Antibody changes against an ArsR family regulator

A tryptophan on a strand, near an arginine and a proline-containing loop, marked this site on an ArsR family DNA-binding transcriptional regulator from Actinomycetota. The binder was an antibody Fv. Nothing was measured: all structures and outcomes were computed predictions.

Target: MTEPHLHSPLPRGIDAEAAARLAAPFALLSDPSRLRIVYALVEAGPMCVSDIAATAGTGESATSHQLAKLRAAGVVRSERRGREIWYQLADAHIRLLLDVAAEHYLGENAAETR

Starting antibody: VH: QVQLVQSGSEVKKPGASVTVSCKASGYNLLNSYIHWVRQAPGQGLEWIGWIEYRRGYPNYGQKFEDRVSMTRETSISTAYMELRSLRSDDTAVYYCLTQRARRGDYDAYWGQGTLVTVSS VL: DIQMTQSPSTLSASVGDRVTITCRASQTIGKYLAWYQQKPGKAPNILIYKASTLQNGVPARFSGGGSGTEFTLTISGLQPDDFATYYCQQYLTWDLTFGQGTKVEIK

The predicted pose of the binder on its target:
């Protein structure tokens, strides 16, 4: 304990386990292709893979692979419906996270131009 | 002007089925979800389920999933809800509604309601 | 499921009163909340969306507040036309949920 009186106590930060849990959804959202897919579901609701691909502007095979990653991480859930697989957000609170980010980084008018 | 016009009142016996229709005018349903909600006499609003209109994909509330079917006919802008194995506690006004939530905006359009009476 | 709980269930008031209805969500819904007014024999009519934005044509005596999990509908200067039942409804998810309703009755 050399020189403890020279420093203010450091604030308690987030612990490593809590930081890892919080970082996981951000890591998934950091890929622009996955983010476009998540936004399609946020804005248009539950859809089959081909409609997600059309909405997100991505190929169907790539969309399906990204949806599989999102499903494995618990971000989306799926259900087979006849010959189609339908996806929706497993947790709608992603809308709230994205609303804050879009408002701050994109501005309100950026959403209107799209 | 957006309108949702529902079929007329029905009187049914226990064990029968009923189908309620909901026809839209002044509104393109193709990118919409049609919800069905009921209200028993003197009671609150109870959500039954939705149908995604373009592909006809339904999602039912757990209470109803064994007895309800939702369909649509795109050529006439009409959604349908069938409730089977009717009981007296299914007596209610049944509403269709469509809503659109985009970037915090919200539009909601309700049908006029259809009274279904189940009595012996 | 996101459950919506309204209070009170019934409210007795006089013309001119200020009344407040509370709605609580079981999870945060941000501002994705609507308020409806329903008169007997009629479908519900939207009053407020986005927690506090008045729908066009709704009188200014209606106001909404709150965000997250707690919301209020306030009627300032209650009028005879305002004796009705009021519902809150969340629209964060596609599976809709409604509050149980609050009946505003004449005292």
């Amino acid at each position: 304990m050399t020189e403890p009186h020279l420093h203010s106590p450091l604030p308690r930060g987030i612990d490593a386990e809590a930081a890892a849990r919080l970082a996981a959804p951000f890591a998934l959202l950091s890929d622009p292709s996955r983010l476009r897919i998540v936004y399609a579901l946020v804005e248009a609701g539950p859809m089959c893979v081909s409609d997600i691909a059309a909405t997100a502007g991505t190929g169907e095979s790539a969309t399906s692979h990204q949806l599989a990653k999102l499903r494995a991480a618990g971000v989306v859930r799926s259900e087979r419906r006849g010959r189609e697989i339908w996806y929706q957000l497993a947790d709608a609170h992603i809308r709230l996270l994205l609303d804050v980010a879009a408002e701050h980084y994109l501005g309100e008018n950026a959403a209107e131009t799209r | 002007q957006v309108q949702l016009v529902q079929s007329g009142s029905e009187v049914k016996k226990p064990g029968a089925s009923v189908t309620v229709s909901c026809k839209a005018s002044g509104y393109n349903l193709l990118n919409s979800y049609i919800h069905w909600v009921r209200q028993a006499p003197g009671q609150g609003l109870e959500w039954i389920g939705w149908i995604e209109y373009r592909r006809g994909y339904p999602n039912y509330g757990q209470k109803f999933e064994d007895r309800v079917s939702m369909t649509r006919e795109t050529s006439i802008s009409t959604a349908y809800m069938e409730l089977r194995s009717l009981r007296s506690d299914d007596t209610a006004v049944y509403y269709c509604l469509t809503q659109r939530a985009r970037r915090g905006d919200y539009d909601a359009y309700w049908g006029q309601g259809t009274l279904v009476t189940v009595s012996s | 499921d996101i459950q919506m709980t309204q209070s009170p269930s019934t409210l007795s008031a006089s013309v001119g009163d200020r009344v407040t209805i509370t709605c609580r969500a079981s999870q945060t819904i941000g501002k994705y909340l609507a308020w409806y007014q329903q008169k007997p024999g009629k479908a519900p009519n939207i009053l407020i969306y986005k927690a506090s934005t008045l729908q066009n044509g709704v009188p200014a005596r209606f106001s909404g507040g709150g965000s997250g999990t707690e919301f209020t509908l306030t009627i300032s200067g209650l009028q005879p036309d305002d004796f009705a039942t009021y519902y809150c409804q969340q629209y964060l998810t596609w599976d809709l949920t409604f509050g149980q309703g609050t009946k505003v009755e004449i005292k």

Numbering runs sequentially along each chain. Antibody residues are marked heavy-chain or light-chain, and all others belong to the target. Each mutant was made from, and compared with, the best design so far, called the working design.

1. Heavy-chain Glu52, in CDR-H2 against Trp86, was changed to Gln. This appeared to improve predicted binding, and the mutant became the working design. The amide kept the Trp86 contact, so the benefit may have come from shedding negative charge near a surface carrying Asp51 and Glu84.

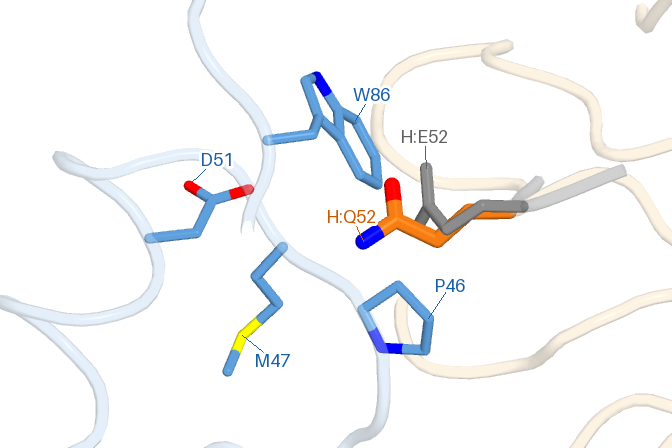
Heavy-chain Glu52 to Gln near Pro46 and Trp86, with the old side chain gray, the new one orange and target residues blue. Throughout, dashed lines are the polar contacts of just the one model drawn; the description keeps to bonds found in a majority of the models.

2. This mutant combined heavy-chain Arg55 to Leu, heavy-chain Asp105 to Trp and light-chain Ile29 to Arg. The arginine had formed salt bridges with Asp51 and Glu84, hydrogen-bonded to Ser50 and lain against Trp86; the aspartate had touched Arg114, and the isoleucine had grazed Leu96. With these in place, predicted binding fell sharply, and they were dropped. The complex could not be modelled reliably, leaving the cause open.

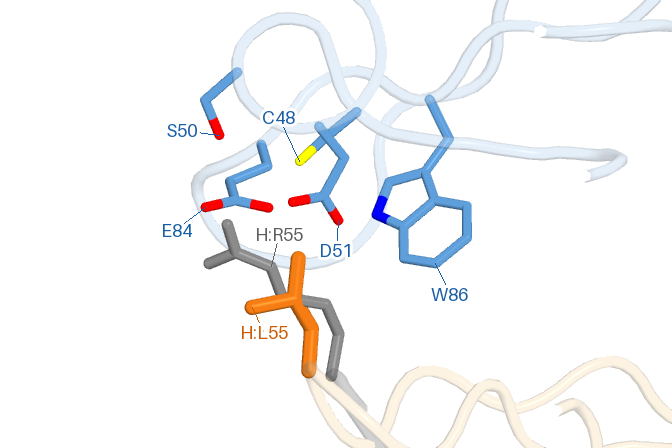
Heavy-chain Arg55 to Leu beside Ser50, Asp51, Glu84 and Trp86.

3. Heavy-chain Tyr57, resting on the strand residues Arg81 and Trp86, was changed to Phe. The mutant was predicted to bind about as strongly as the working design and was not kept. The ring retained both contacts and added Glu79, suggesting that the hydroxyl contributed little.

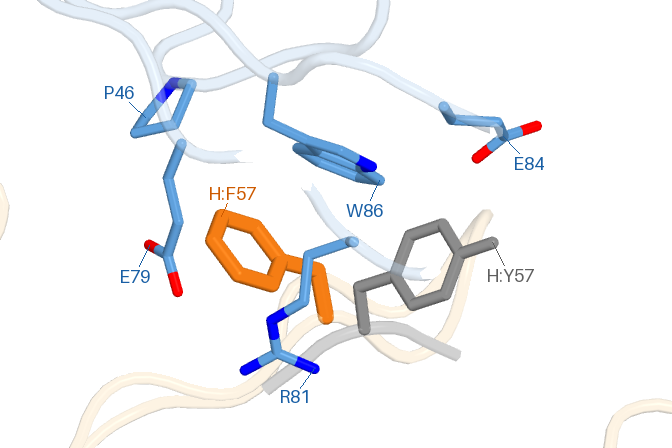
Heavy-chain Tyr57 to Phe beside Glu79, Arg81 and Trp86.

4. Heavy-chain Tyr57 to Phe returned, joined by heavy-chain Pro58 to Asp and light-chain Thr28 to Ile. The proline had only brushed Arg81, while the threonine's backbone had hydrogen-bonded to His93. In the model, this mutant engaged the target more strongly, and all three changes were carried forward. The aspartate made a salt bridge and a backbone hydrogen bond with Arg81. The isoleucine kept the His93 bond and added nonpolar contact with Leu96. Some contacts with Gly45 and Pro46 were lost. Since the phenylalanine alone had been neutral, either new interaction, or both, probably helped.

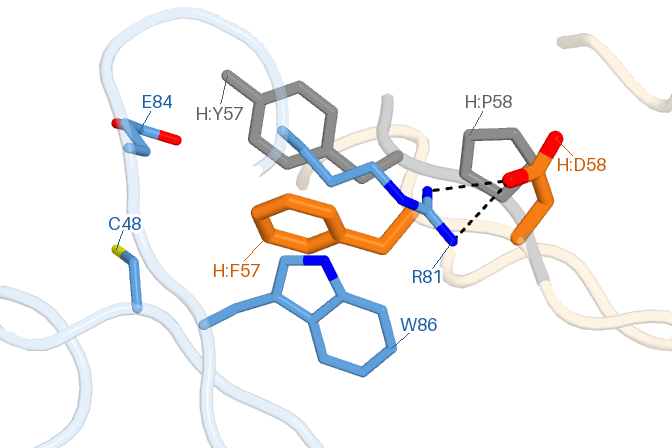
Heavy-chain Tyr57 to Phe and Pro58 to Asp near Arg81 and Trp86.

5. Light-chain Trp94, in CDR-L3 over Ala44 and Gly45, was changed to Phe. The computed effect on binding was neutral, and the tryptophan stayed. The smaller ring reached only Gly45, so its contact with Ala44 seemed dispensable.

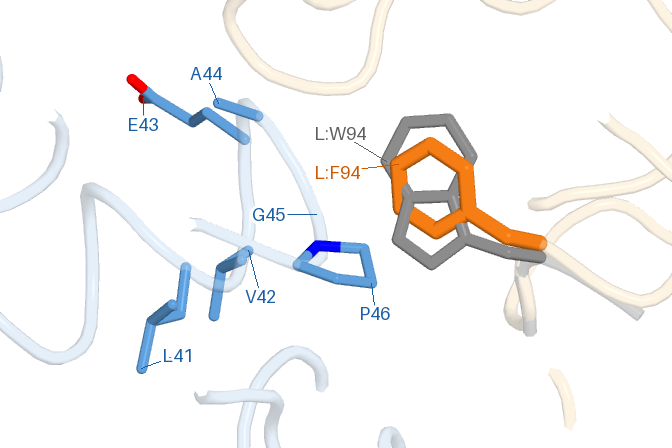
Light-chain Trp94 to Phe beside Ala44 and Gly45.

6. Heavy-chain Phe57 to Leu and Asp105 to Gly were paired with light-chain Ile29 to Gln and Gln55 to Ser. The first three had, respectively, covered Arg81 and Trp86, bonded backbone to backbone with Arg114, and grazed Leu96; the last had no stable contact. The mutant behaved as an equivalent binder in the prediction and was set aside. The leucine touched Pro46, Arg81 and Trp86, suggesting that an aliphatic group could replace the ring. The glycine lost Arg114, and the light-chain positions remained marginal.

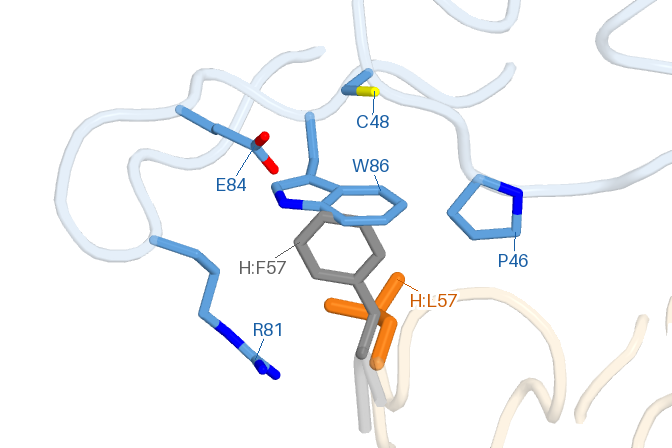
Heavy-chain Phe57 to Leu among Pro46, Arg81 and Trp86.

7. Heavy-chain Gly104 to Phe accompanied light-chain Tyr32 to Phe, Lys50 to Arg and Leu92 to Arg. The glycine had bonded to the Arg114 backbone, the tyrosine to Arg95 and Asp99, and the lysine to the Thr113 backbone. The leucine had nestled among the helical Ala92, His93, Arg95 and Leu96. The set appeared to impair predicted binding severely and was discarded. Heavy-chain Phe104 met Gly107, Glu108 and Ala110, and light-chain Arg50 paired with Asp99 and Glu103. However, the tyrosine's hydrogen bonds vanished, as did several light-chain contacts with His93. A disturbed grip on the helix, with new positive charge beside Arg95, was a plausible cause.

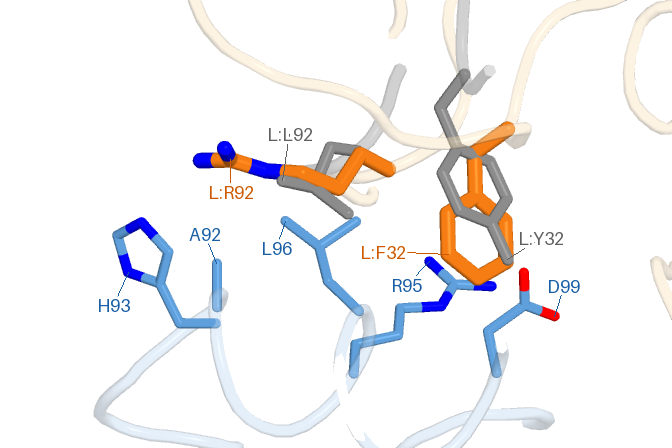
Light-chain Tyr32 to Phe and Leu92 to Arg near His93, Arg95, Leu96 and Asp99.

8. Heavy-chain Asp105, in CDR-H3 and backbone-bonded to Arg114, was changed to Trp alone. With this in place, predicted binding stayed level, and the change was not adopted. The indole lay against Arg114 and heavy-chain Arg103 reached Glu112, perhaps offsetting the lost bond.

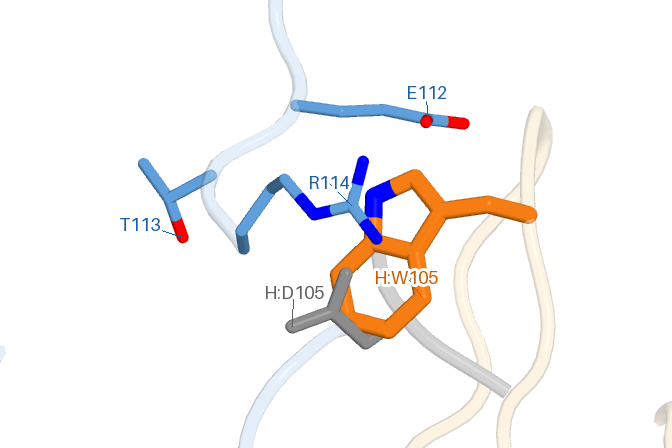
Heavy-chain Asp105 to Trp near Glu112 and Arg114, with the old binder laid onto the new pose.

9. Heavy-chain Arg55, salt-bridged to Asp51 and Glu84, was changed to Phe. The mutant was expected to bind about as well as the working design, which was retained. The pose shifted, placing the ring against Met47, Asp51 and Trp86, while heavy-chain Gln52 bonded to the Ala44 backbone and touched Pro46. These contacts apparently compensated for the salt bridges.

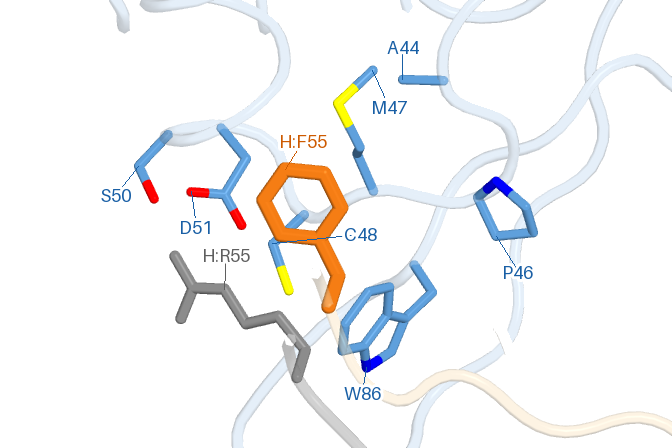
Heavy-chain Arg55 to Phe beside Met47, Asp51 and Trp86.

10. Heavy-chain Arg55 to Phe and Asp105 to Trp were combined with heavy-chain Tyr33 to Phe and Gly104 to Asp. The tyrosine, in CDR-H1, had bonded to the Ala44 backbone and touched Pro46; the glycine had bonded to the Arg114 backbone. The modelled mutant engaged the target more strongly and became the working design.

The pose shifted again, with heavy-chain Phe55 and Gln52 making the contacts seen in mutant 9 and heavy-chain Phe33 lying on Ala44 and Gly45. At the target's tail, heavy-chain Trp105 bonded to Glu112 and heavy-chain Arg100 to the Arg114 backbone, although heavy-chain Asp104 sat near the like-charged Glu112. The first two changes had each been neutral alone, so the gain probably required one of the others or the combination.

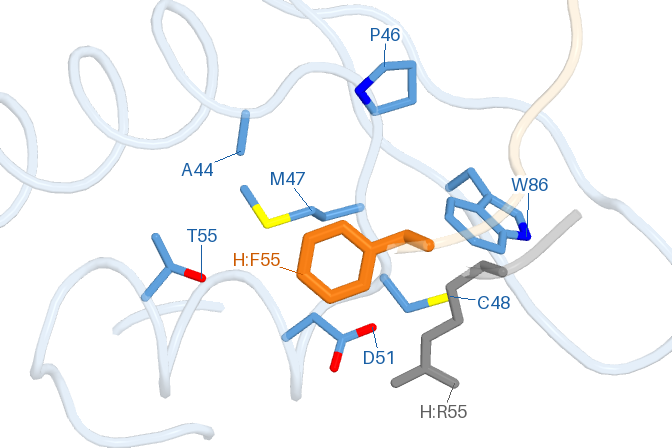
Heavy-chain Arg55 to Phe among Pro46, Met47, Asp51 and Trp86.

11. Heavy-chain Phe57 to Tyr and Asp107 to Thr came with light-chain Gly30 to Leu. The ring had covered Pro46, Arg81 and Trp86, while the aspartate and glycine had skimmed Arg114 and Leu96, respectively. The computed effect was strongly unfavorable, and none was kept. The tyrosine left Arg81 and bonded to Asp51 and the Cys48 backbone, the threonine made no lasting contact, and the leucine touched Leu96. Heavy-chain Gln52 lost Pro46 and heavy-chain Phe55 lost Trp86, so the new bonds may have come at the expense of neighboring contacts.

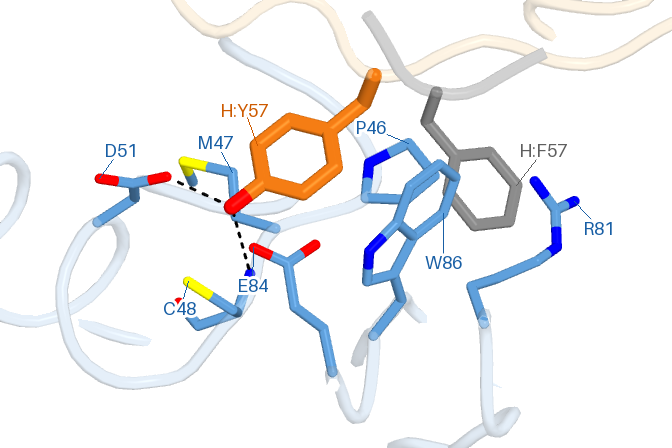
Heavy-chain Phe57 to Tyr near Cys48, Asp51, Arg81 and Trp86.

12. Heavy-chain Trp105 to Phe joined light-chain Gly30 to Tyr and Leu92 to Ile. The tryptophan had contacted Glu112 and Arg114, the glycine had grazed Leu96, and the leucine had sat against the helix from Ala92 to Leu96. The mutant behaved as a badly compromised binder in the prediction and was dropped. No dependable pose emerged, so crowding at the helix by the added ring or altered branching remained a guess.

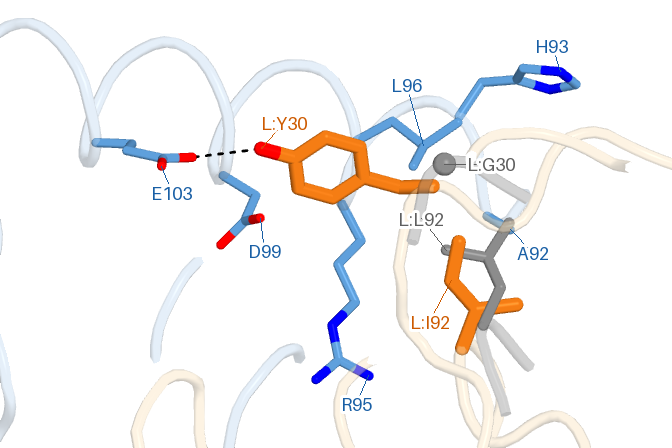
Light-chain Leu92 to Ile and Gly30 to Tyr near His93, Arg95 and Leu96.

13. The changes were heavy-chain Phe33 to Tyr, Phe55 to Met and Asp58 to Gly, plus light-chain Thr93 to Val. The first ring had touched Ala44 and Gly45, and the second Met47, Asp51 and Trp86; the aspartate had paired with Arg81, and the threonine had brushed Ala92. Together they appeared to weaken predicted binding greatly and were discarded. The pose was too uncertain to interpret, though glycine could not have supplied the salt bridge.

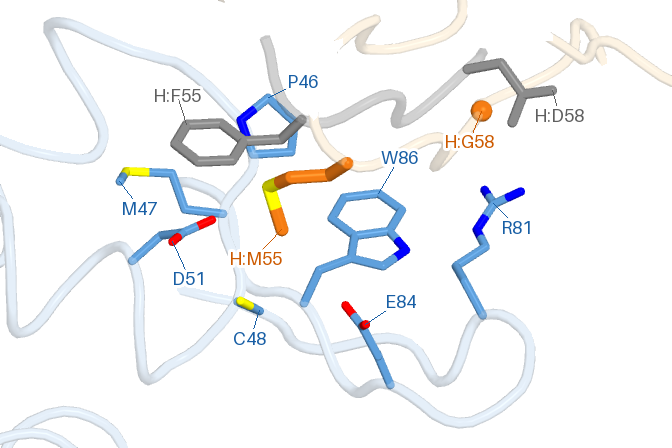
Heavy-chain Phe55 to Met and Asp58 to Gly near Met47, Arg81 and Trp86.

14. Heavy-chain Phe33 to Tyr, Phe57 to Tyr and Asp58 to Pro restored starting residues at positions touching the Ala44–Pro46 stretch, Arg81 and Trp86. With these in place, predicted binding fell, and the working design stood. The first tyrosine bonded to the Ala44 backbone and the second to Glu79 and Arg81. The proline kept the backbone bond to Arg81 but lacked the salt bridge, a loss the extra hydrogen bonds may not have repaid.

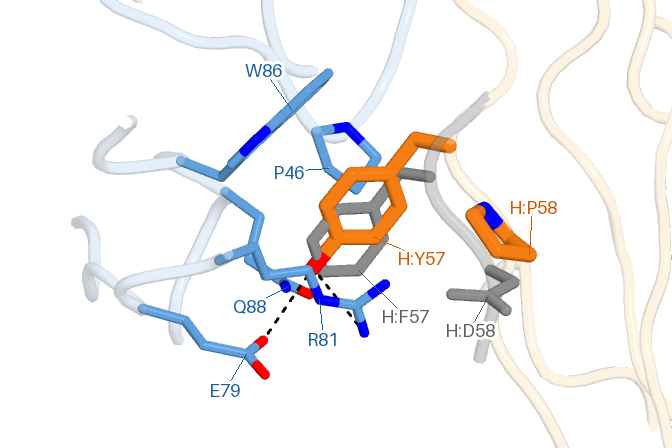
Heavy-chain Phe57 to Tyr and Asp58 to Pro beside Glu79, Arg81 and Trp86.

15. Heavy-chain Arg100 to Gln accompanied light-chain Ile29 to Val and Trp94 to Val. The arginine had held Arg114, the isoleucine had grazed Leu96, and the tryptophan had covered Val42 and Gly45. The mutant was predicted to bind about as strongly as the working design and was not adopted. Heavy-chain Gln100 and light-chain Val94 had no persistent contacts, suggesting that neither position was an anchor; light-chain Val29 still skimmed Leu96.

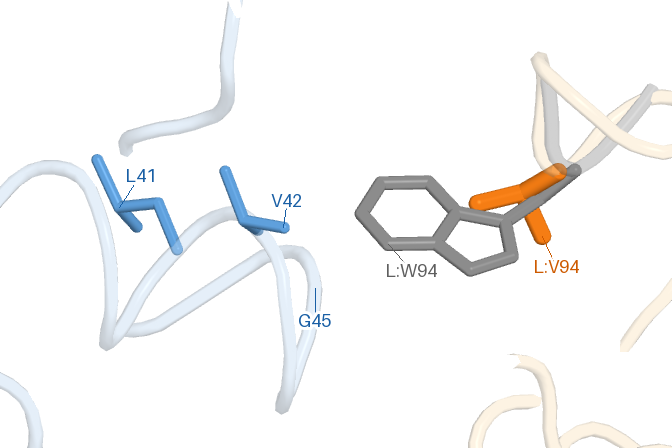
Light-chain Trp94 to Val near Val42 and Gly45.

16. Heavy-chain Trp105, bonded to Glu112 and lying against Arg114, was changed to Arg. The modelled mutant engaged the target about equally, and the tryptophan stayed. The arginine found no stable partner, suggesting that this contact with the probably flexible tail was worth little.

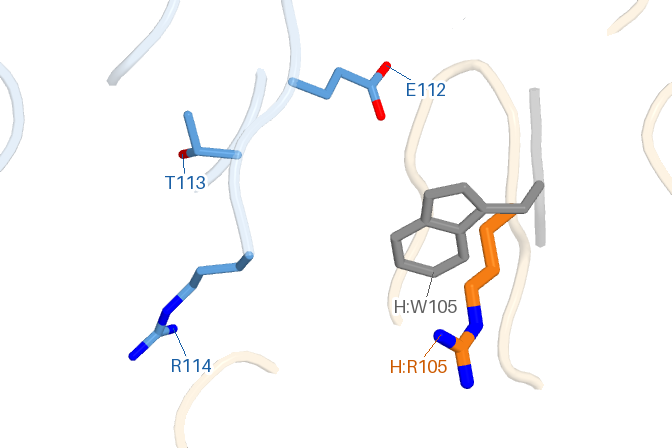
Heavy-chain Trp105 to Arg near Glu112 and Arg114.

17. Heavy-chain Asp58 to Glu was combined with light-chain Gly30 to Met, Leu92 to Tyr and Thr93 to Asp. The aspartate had paired with Arg81, the leucine had fitted against the helix, and the glycine and threonine had brushed Leu96 and Ala92, respectively. The computed effect was strongly unfavorable, and the set was dropped. Without a trustworthy pose, excess bulk at the helix could be suspected but not established.

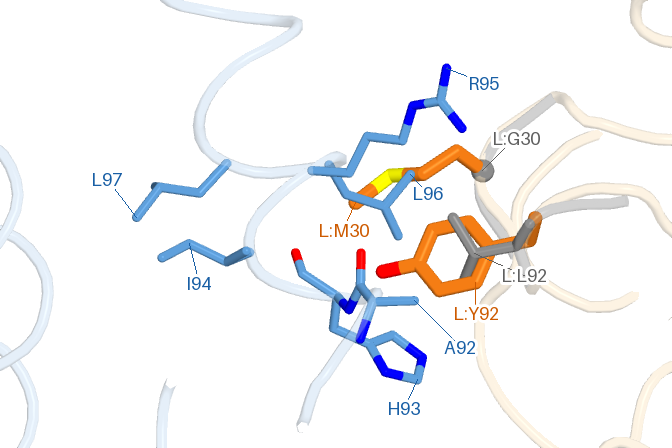
Light-chain Leu92 to Tyr and Gly30 to Met near His93, Arg95 and Leu96, with the mutant laid onto the earlier design's pose.

Mutant 10 was the best overall, with a confidently modelled interface and far better predicted binding than the start. It carried heavy-chain Phe33, Gln52, Phe55, Phe57, Asp58, Asp104 and Trp105, plus light-chain Ile28.

Final antibody: VH: QVQLVQSGSEVKKPGASVTVSCKASGYNLLNSFIHWVRQAPGQGLEWIGWIQYRFGFDNYGQKFEDRVSMTRETSISTAYMELRSLRSDDTAVYYCLTQRARRDWYDAYWGQGTLVTVSS VL: DIQMTQSPSTLSASVGDRVTITCRASQIIGKYLAWYQQKPGKAPNILIYKASTLQNGVPARFSGGGSGTEFTLTISGLQPDDFATYYCQQYLTWDLTFGQGTKVEIK

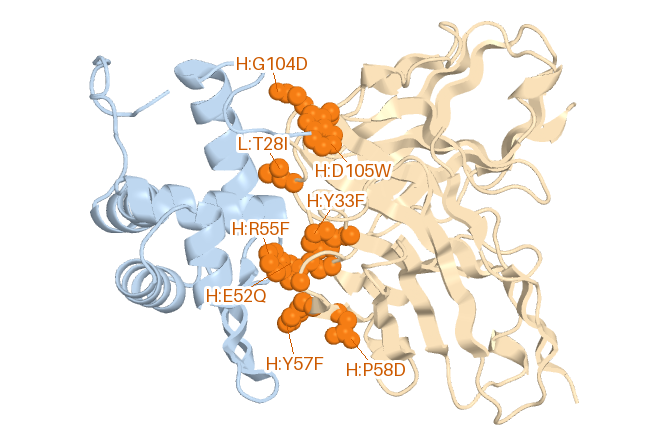
The whole final complex, with the target pale blue, the binder pale orange and side chains differing from the start as orange spheres.

The predictions favored a largely nonpolar heavy-chain surface over the Ala44–Met47 stretch and Trp86, built from Phe33, Trp50, Phe55 and Phe57. Alone, phenylalanine only matched the original residues at heavy-chain positions 55 and 57, and leucine was tolerated at 57. The clearest single preference was for neutral Gln over Glu at heavy-chain 52. Heavy-chain Asp58 opposite Arg81 also looked valuable, although it was never tested alone.

On the helix, the predictions favored keeping light-chain Leu92 for nonpolar contact, light-chain Tyr32 for hydrogen bonds to Arg95 and Asp99, and the backbone bond from light-chain Ile28 to His93. They argued against replacing light-chain Leu92 or enlarging light-chain Gly30: every such mutant fared far worse, though each carried other changes. Light-chain position 94 and heavy-chain positions 100 and 105 accepted quite different side chains and seemed to carry little of the interface.